# Reshaping a nanobody against an SsgA family regulator

The surface this nanobody covers belongs to an SsgA family sporulation and cell division regulator from Amycolatopsis. It includes a hydrophobic patch built from a tryptophan, a tyrosine and smaller nonpolar residues, with acidic side chains nearby.

The target sequence: MTTIEFTVHVLVETGQAAVNGRYDAAEPYAISFGFPGADWAISRDMLAEALRDGQAGIGDVRVTARGDLITVGLSSPDGCGWVVFRRDDLAELVSRTFDTVRPGTEGDALDWSAAAEVFPGVSFR

The starting nanobody: EVQLLESGGGLVQAGDSLRLSCAASGRTSSIAYMGWFRQAPGKEREFVAAINWNNGRTYYADSVKGRFTISRDNAKNTVYLQMNSLKPEDTAIYYCAAFDRLDTLRGLRGIQFDYWGQGTQVTVSS

Residues are numbered sequentially along each chain, not by an antibody scheme. All structures and binding effects here are computed from modelled interfaces, and none is measured.

At the start, the binder's Y33 (CDR1), F47 (framework), A50 and Y59 (CDR2), and I111 and F113 (CDR3) gather around target W112. Binder R57 and R101 form salt bridges with target D108 and D45, respectively. Each mutant is made from the best design so far, the incumbent, and compared with it. All changes are in the binder.

## Y33D, R57S, L105P and R106L

For binding to the target, Y33D, R57S, L105P and R106L together are predicted to be very harmful. Binder D33 still hydrogen-bonds to target Y29, but has no ring to lay against Y29 and W112. Serine at 57 gives up the salt bridge to target D108, and proline at 105 loses the packing against target A30. The new L106 reaches target W40 and S76, apparently too little compensation.

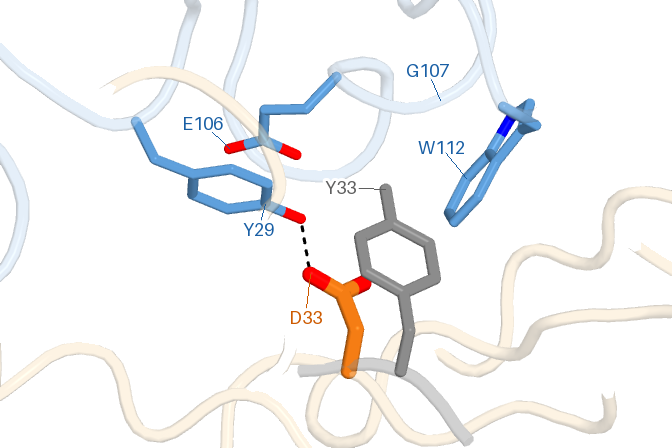
Y33D beside target Y29, E106, G107 and W112, with the old side chain in gray, the new one in orange and target residues in blue. Throughout, dashed lines are the polar contacts of just the one model drawn; the text follows the consensus of the predictions, so the two can differ.

## F99L and L108Y

The CDR3 pair F99L and L108Y is expected to weaken binding. Binder F99 rests against target Y29, a contact the smaller leucine does not hold. Tyrosine at 108 finds target F119, where leucine only grazed target E27. The lost aromatic contact may matter more than the new one, and the incumbent stays.

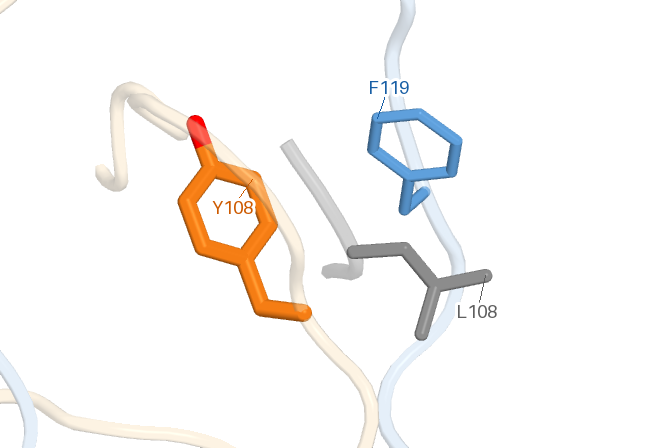
L108Y near target F119, with the old binder laid onto the new pose.

## R27W and A50G

With R27W and A50G, predicted affinity for the target decreases. In CDR1, R27 lies against target I58, whereas tryptophan finds no lasting partner. In CDR2, glycine removes the methyl group with which A50 touches target W112. Either loss could explain the result.

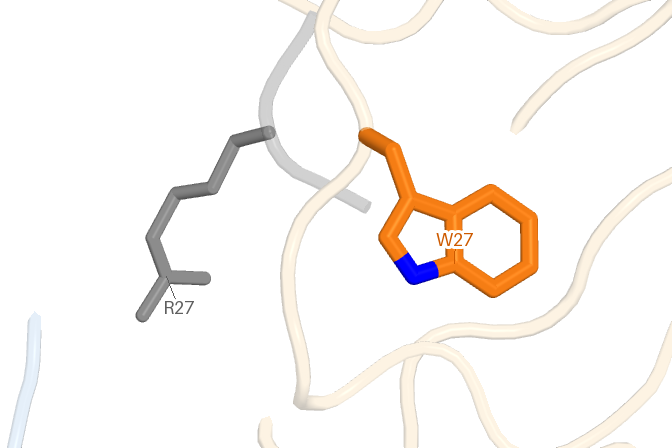
R27W with the old binder laid onto the new pose and no target residue close enough to draw.

## R57K, L102Y and T104S

The computed verdict on R57K, L102Y and T104S is essentially unchanged binding. Lysine preserves the positive charge at 57 and its salt bridge to target D108. In CDR3, Y102 keeps leucine's contacts with target D45 and M46 and adds a hydrogen bond to E49, while residue 104 only skims the target in either form. The extra bond brings no clear net gain, so the starting design remains the incumbent.

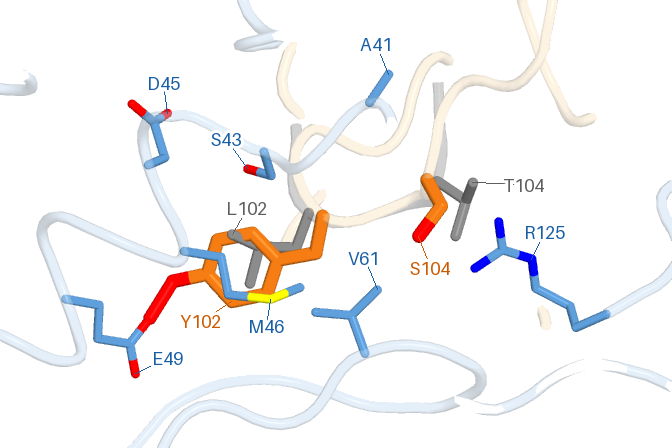
L102Y and T104S among target A41, S43, D45, M46, E49, V61 and R125.

## Y59N, D103S, L108N and I111V

The mutant with Y59N, D103S, L108N and I111V shows poorer predicted binding. Binder N59 still meets target W112, but loses tyrosine's contact with target G107 and its hydrogen bond to D108. Binder V111 keeps target L110 while letting go of Y29 and W112. Positions 103 and 108 make only glancing contact before and after, so the shorter side chains at 59 and 111 are the likelier cause.

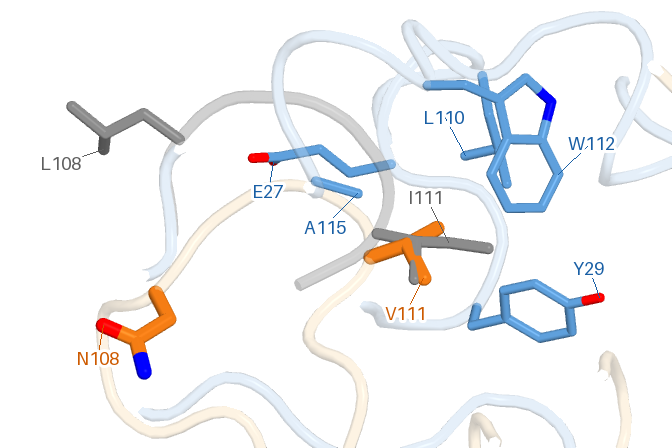
I111V and L108N with target E27, Y29, L110, W112 and A115.

## L105M, Q112V and F113Y

The CDR3 changes L105M, Q112V and F113Y are harmful to modelled binding. Methionine trades leucine's packing against target A30 for a faint touch on A41, and binder position 112 has no stable contact either way. Tyrosine at 113 stays on target W112 but loses A115, perhaps because its hydroxyl fits poorly in this nonpolar spot.

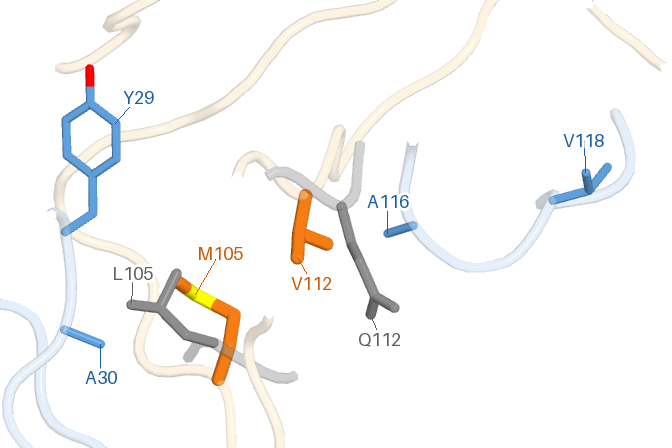
L105M and Q112V with target Y29, A30, A116 and V118.

## R27T, Y59S, G110K and F113G

Combining R27T, Y59S, G110K and F113G is expected to weaken binding. The changes at 59 and 113 strip two aromatic rings from around target W112. Binder T27 loses target I58, and binder K110 merely brushes target E27. The pose shifts, bringing some new contacts but costing binder R101 its backbone hydrogen bond to target S43. The missing rings are a plausible cause, though neither is tested alone.

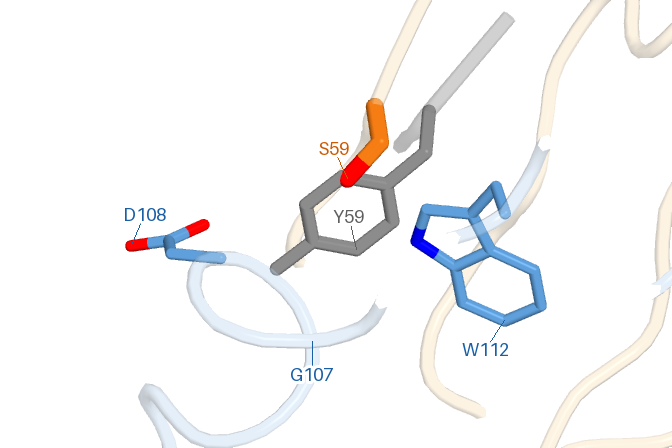
Y59S beside target G107, D108 and W112.

## R57K, L102Y, L105E and I111F

Predicted affinity increases with R57K, L102Y, L105E and I111F. Binder K57 keeps the salt bridge to target D108, and Y102 again hydrogen-bonds to target E49. In a shifted pose, binder E105 pairs its backbone with that of A41 in a target strand, while the larger F111 lies across target L110, W112 and A115.

R57K and L102Y made little difference alongside T104S, which points toward L105E, I111F or the combination. Because the new bond at 105 uses the backbone, it does not show a need for negative charge. All four changes pass into the new incumbent.

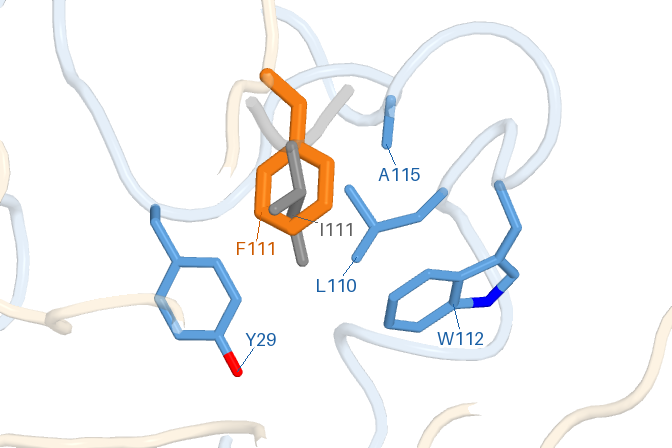
I111F with target Y29, L110, W112 and A115.

## D103S, R106L and G107Y

The predicted verdict on D103S, R106L and G107Y is reduced binding. In the incumbent, binder D103 and R106 form salt bridges with target R125 and D78, and neutral replacements remove both. Binder G107 also pairs its backbone with target D39. That bond disappears with tyrosine, possibly because the loop needs glycine's small size or flexibility to lie along the strand.

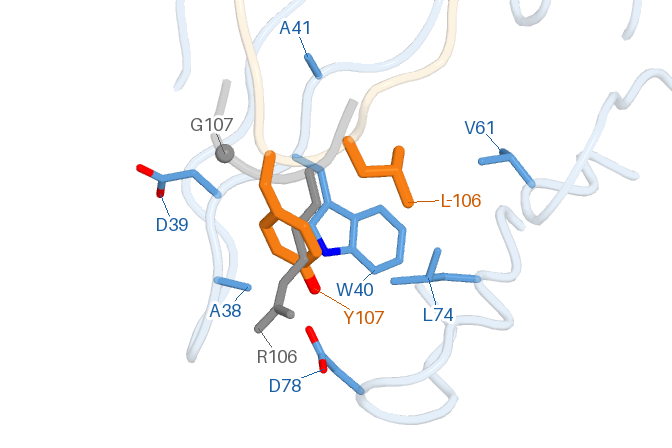
R106L and G107Y with target A38, D39, W40, A41, V61, L74 and D78.

## R27K, Y59R, F111Y and F113P

The mutant carrying R27K, Y59R, F111Y and F113P shows much poorer predicted binding. No reliable pose emerges, so its contacts cannot be read. In the incumbent, binder Y59, F111 and F113 all touch target W112, and introducing a charge, a hydroxyl and a proline there at once may disrupt that cluster.

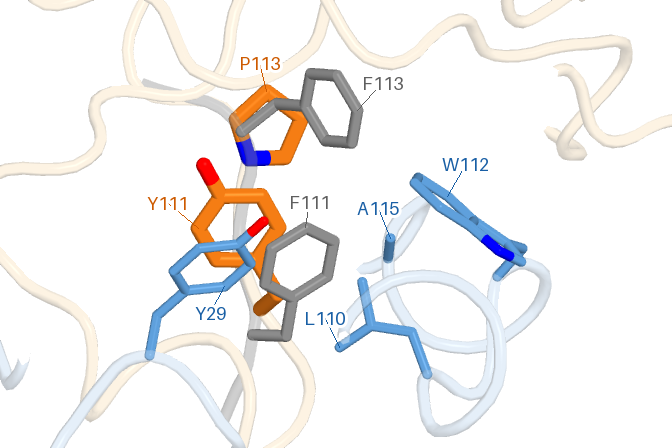
F111Y and F113P laid onto the earlier design's pose, with target Y29, L110, W112 and A115.

## Y102R and R109K

For binding, Y102R with R109K is predicted to be very damaging. Arginine at 102 forms a salt bridge with target E49 but gives up the ring's packing against D45 and M46. Lysine at 109 loses a hydrogen bond to target S32. As the pose moves, binder E105 and R106 lose their bonds to target A41 and D78. One new charge pair seems unable to offset this wider loosening of CDR3.

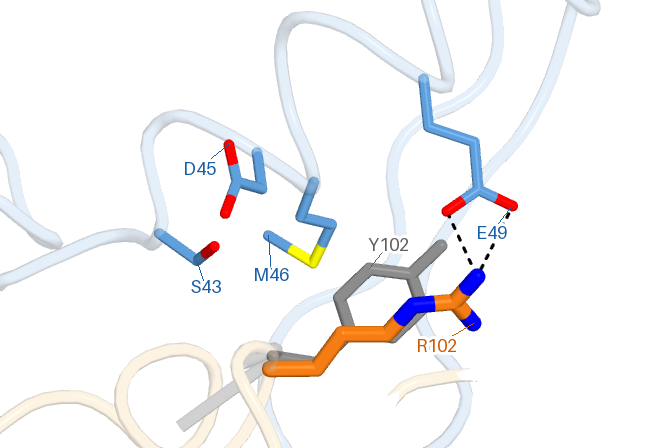
Y102R with target S43, D45, M46 and E49.

## T28I and Y33V

The CDR1 changes T28I and Y33V are expected to improve binding. Position 28 has no persistent target contact before or after. Valine at 33 keeps the packing against target W112 while shedding tyrosine's other contacts, including hydrogen bonds to target Y29 and G107. Elsewhere, binder R101 switches its salt bridge from target D45 to E49, and binder L108 settles against target D39.

The contacts do not clearly explain the gain, though a compact nonpolar residue at 33 appears sufficient. Both changes join the incumbent.

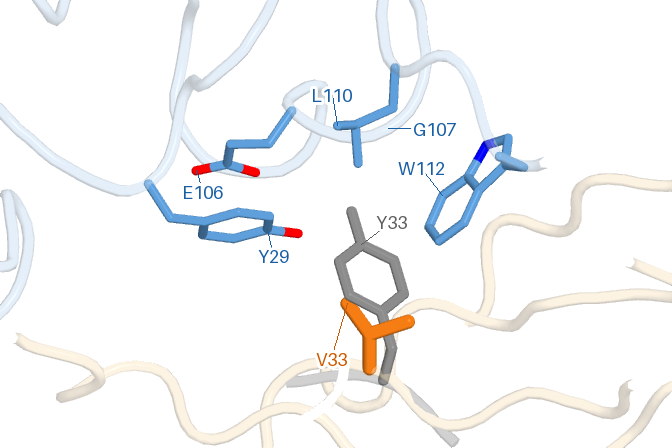
Y33V with target Y29, E106, G107, L110 and W112.

## T104S, L108S and F111I

Computed affinity falls with T104S, L108S and F111I. Serine at 104 retains the hydrogen bond to the backbone of target S43 but, lacking threonine's methyl, no longer meets W40. Binder S108 loses target D39, and binder R101 loses its salt bridge to target E49. Isoleucine at 111 touches the same target residues as phenylalanine, although it may fill the space less well.

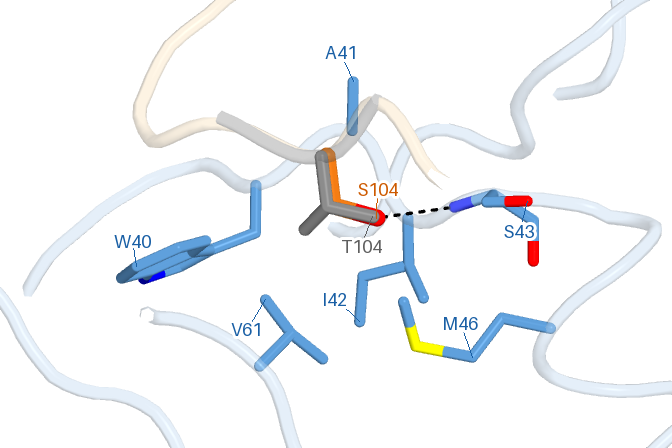
T104S with target W40, A41, I42, S43, M46 and V61.

## R27K, R106K, G107L and F111Y

The modelled verdict on R27K, R106K, G107L and F111Y is sharply reduced binding. Lysine preserves charge but little of arginine's packing: K27 only grazes target I58, and K106 leaves target A38 and W40. Leucine at 107 loses the backbone bond to target D39 and meets Y29, A30 and S43 in a shifted pose. Binder Y111 keeps phenylalanine's partners, so suspicion falls mainly on 106 and 107, although burying the new hydroxyl could also carry a cost.

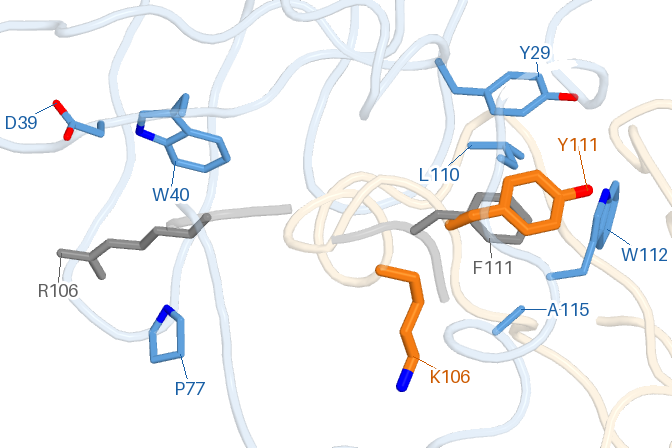
F111Y and R106K with target Y29, D39, W40, P77, L110, W112 and A115.

## N52D, E105P and F111L

The N52D, E105P and F111L mutant shows far poorer binding in the prediction. In CDR2, D52 places a negative charge near target E106. Proline at 105, which has no backbone NH to donate, loses the pairing with target A41. Leucine at 111 withdraws from target Y29, L110 and W112 and scarcely reaches A115. Each change has a plausible cost, and their shares cannot be separated.

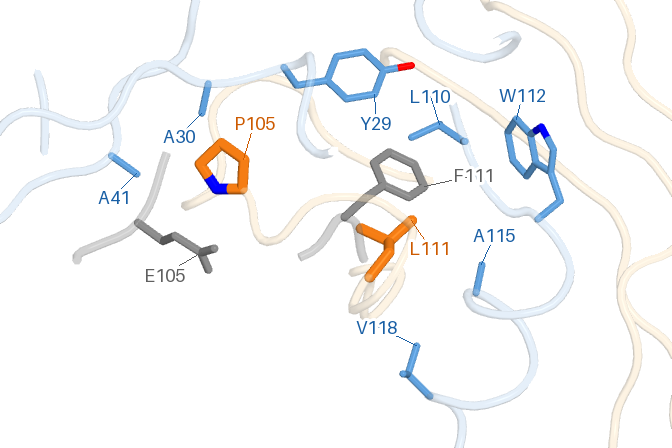
F111L and E105P with target Y29, A30, A41, L110, W112, A115 and V118.

## S30N, T104S and L108S

For binding to the target, S30N, T104S and L108S are predicted to be beneficial. Position 30 in CDR1 makes no lasting contact in either form, and S108 again lets go of target D39. Binder S104 gives up threonine's packing, keeps its bond to target S43 and adds a backbone pairing with target F124. Binder D103 and D114 both gain hydrogen bonds to target S123.

The same two serines fared worse when combined with F111I. Keeping F111, adding N30 or both may make the difference, perhaps by helping CDR3 engage the target's C-terminal tail. All three changes are kept.

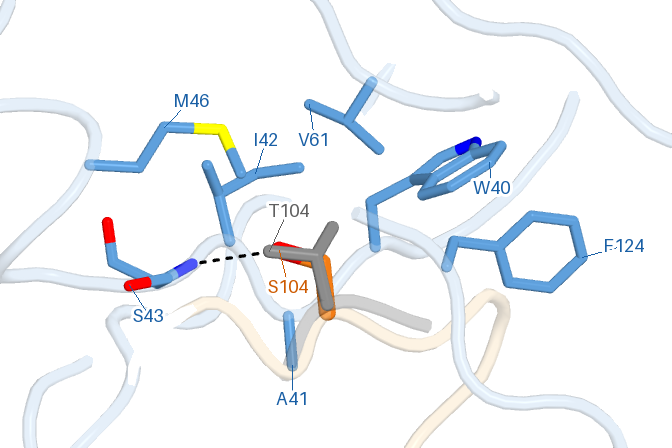
T104S with target W40, A41, I42, S43, M46, V61 and F124.

## The final design

This last incumbent is the best overall, carrying T28I, S30N, Y33V, R57K, L102Y, T104S, L105E, L108S and I111F. It is predicted to bind far better than the start, and its interface is modelled with confidence.

Its sequence: EVQLLESGGGLVQAGDSLRLSCAASGRISNIAVMGWFRQAPGKEREFVAAINWNNGKTYYADSVKGRFTISRDNAKNTVYLQMNSLKPEDTAIYYCAAFDRYDSERGSRGFQFDYWGQGTQVTVSS

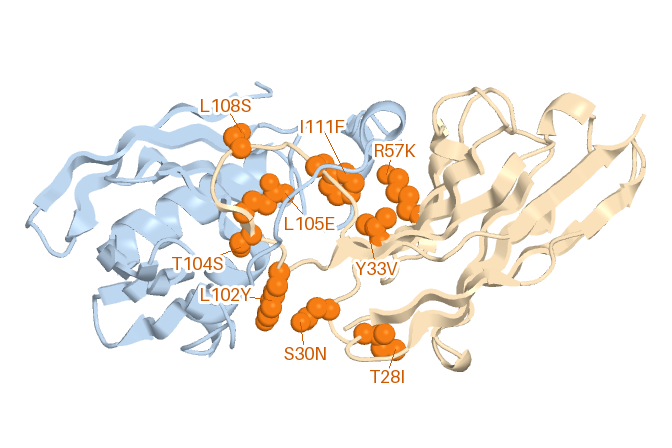
The whole final complex, with the target in pale blue, the binder in pale orange and side chains that differ from the start as orange spheres.

## What this target wants from a binder

The predictions favor a hydrophobic enclosure around target W112, with aromatic rings at binder positions 47, 59, 111 and 113 and small nonpolar side chains at 33 and 50. Binder F99 covers target Y29 next door, and framework F37 covers target A115 and A116.

They also favor a CDR3 that runs along the target strand from D39 to S43, bonding through the backbones of binder R101, E105 and G107. A small hydroxyl-bearing residue suits position 104, and binder D103, S104 and D114 hold the target's tail. The target's acidic groups are met by lysine or arginine at 57 for D108, arginine at 101 and tyrosine at 102 for E49, and arginine at 106 for D78.

Since every mutant combines changes, the warnings are inferences. The predictions argue against shrinking the aromatic side chains at binder positions 59, 99, 111 and 113, adding hydroxyls at 111 or 113, and placing acids at 33 or 52. Along the strand, they favor keeping arginine at 106 and avoiding proline at 105 or a bulky residue in place of glycine at 107.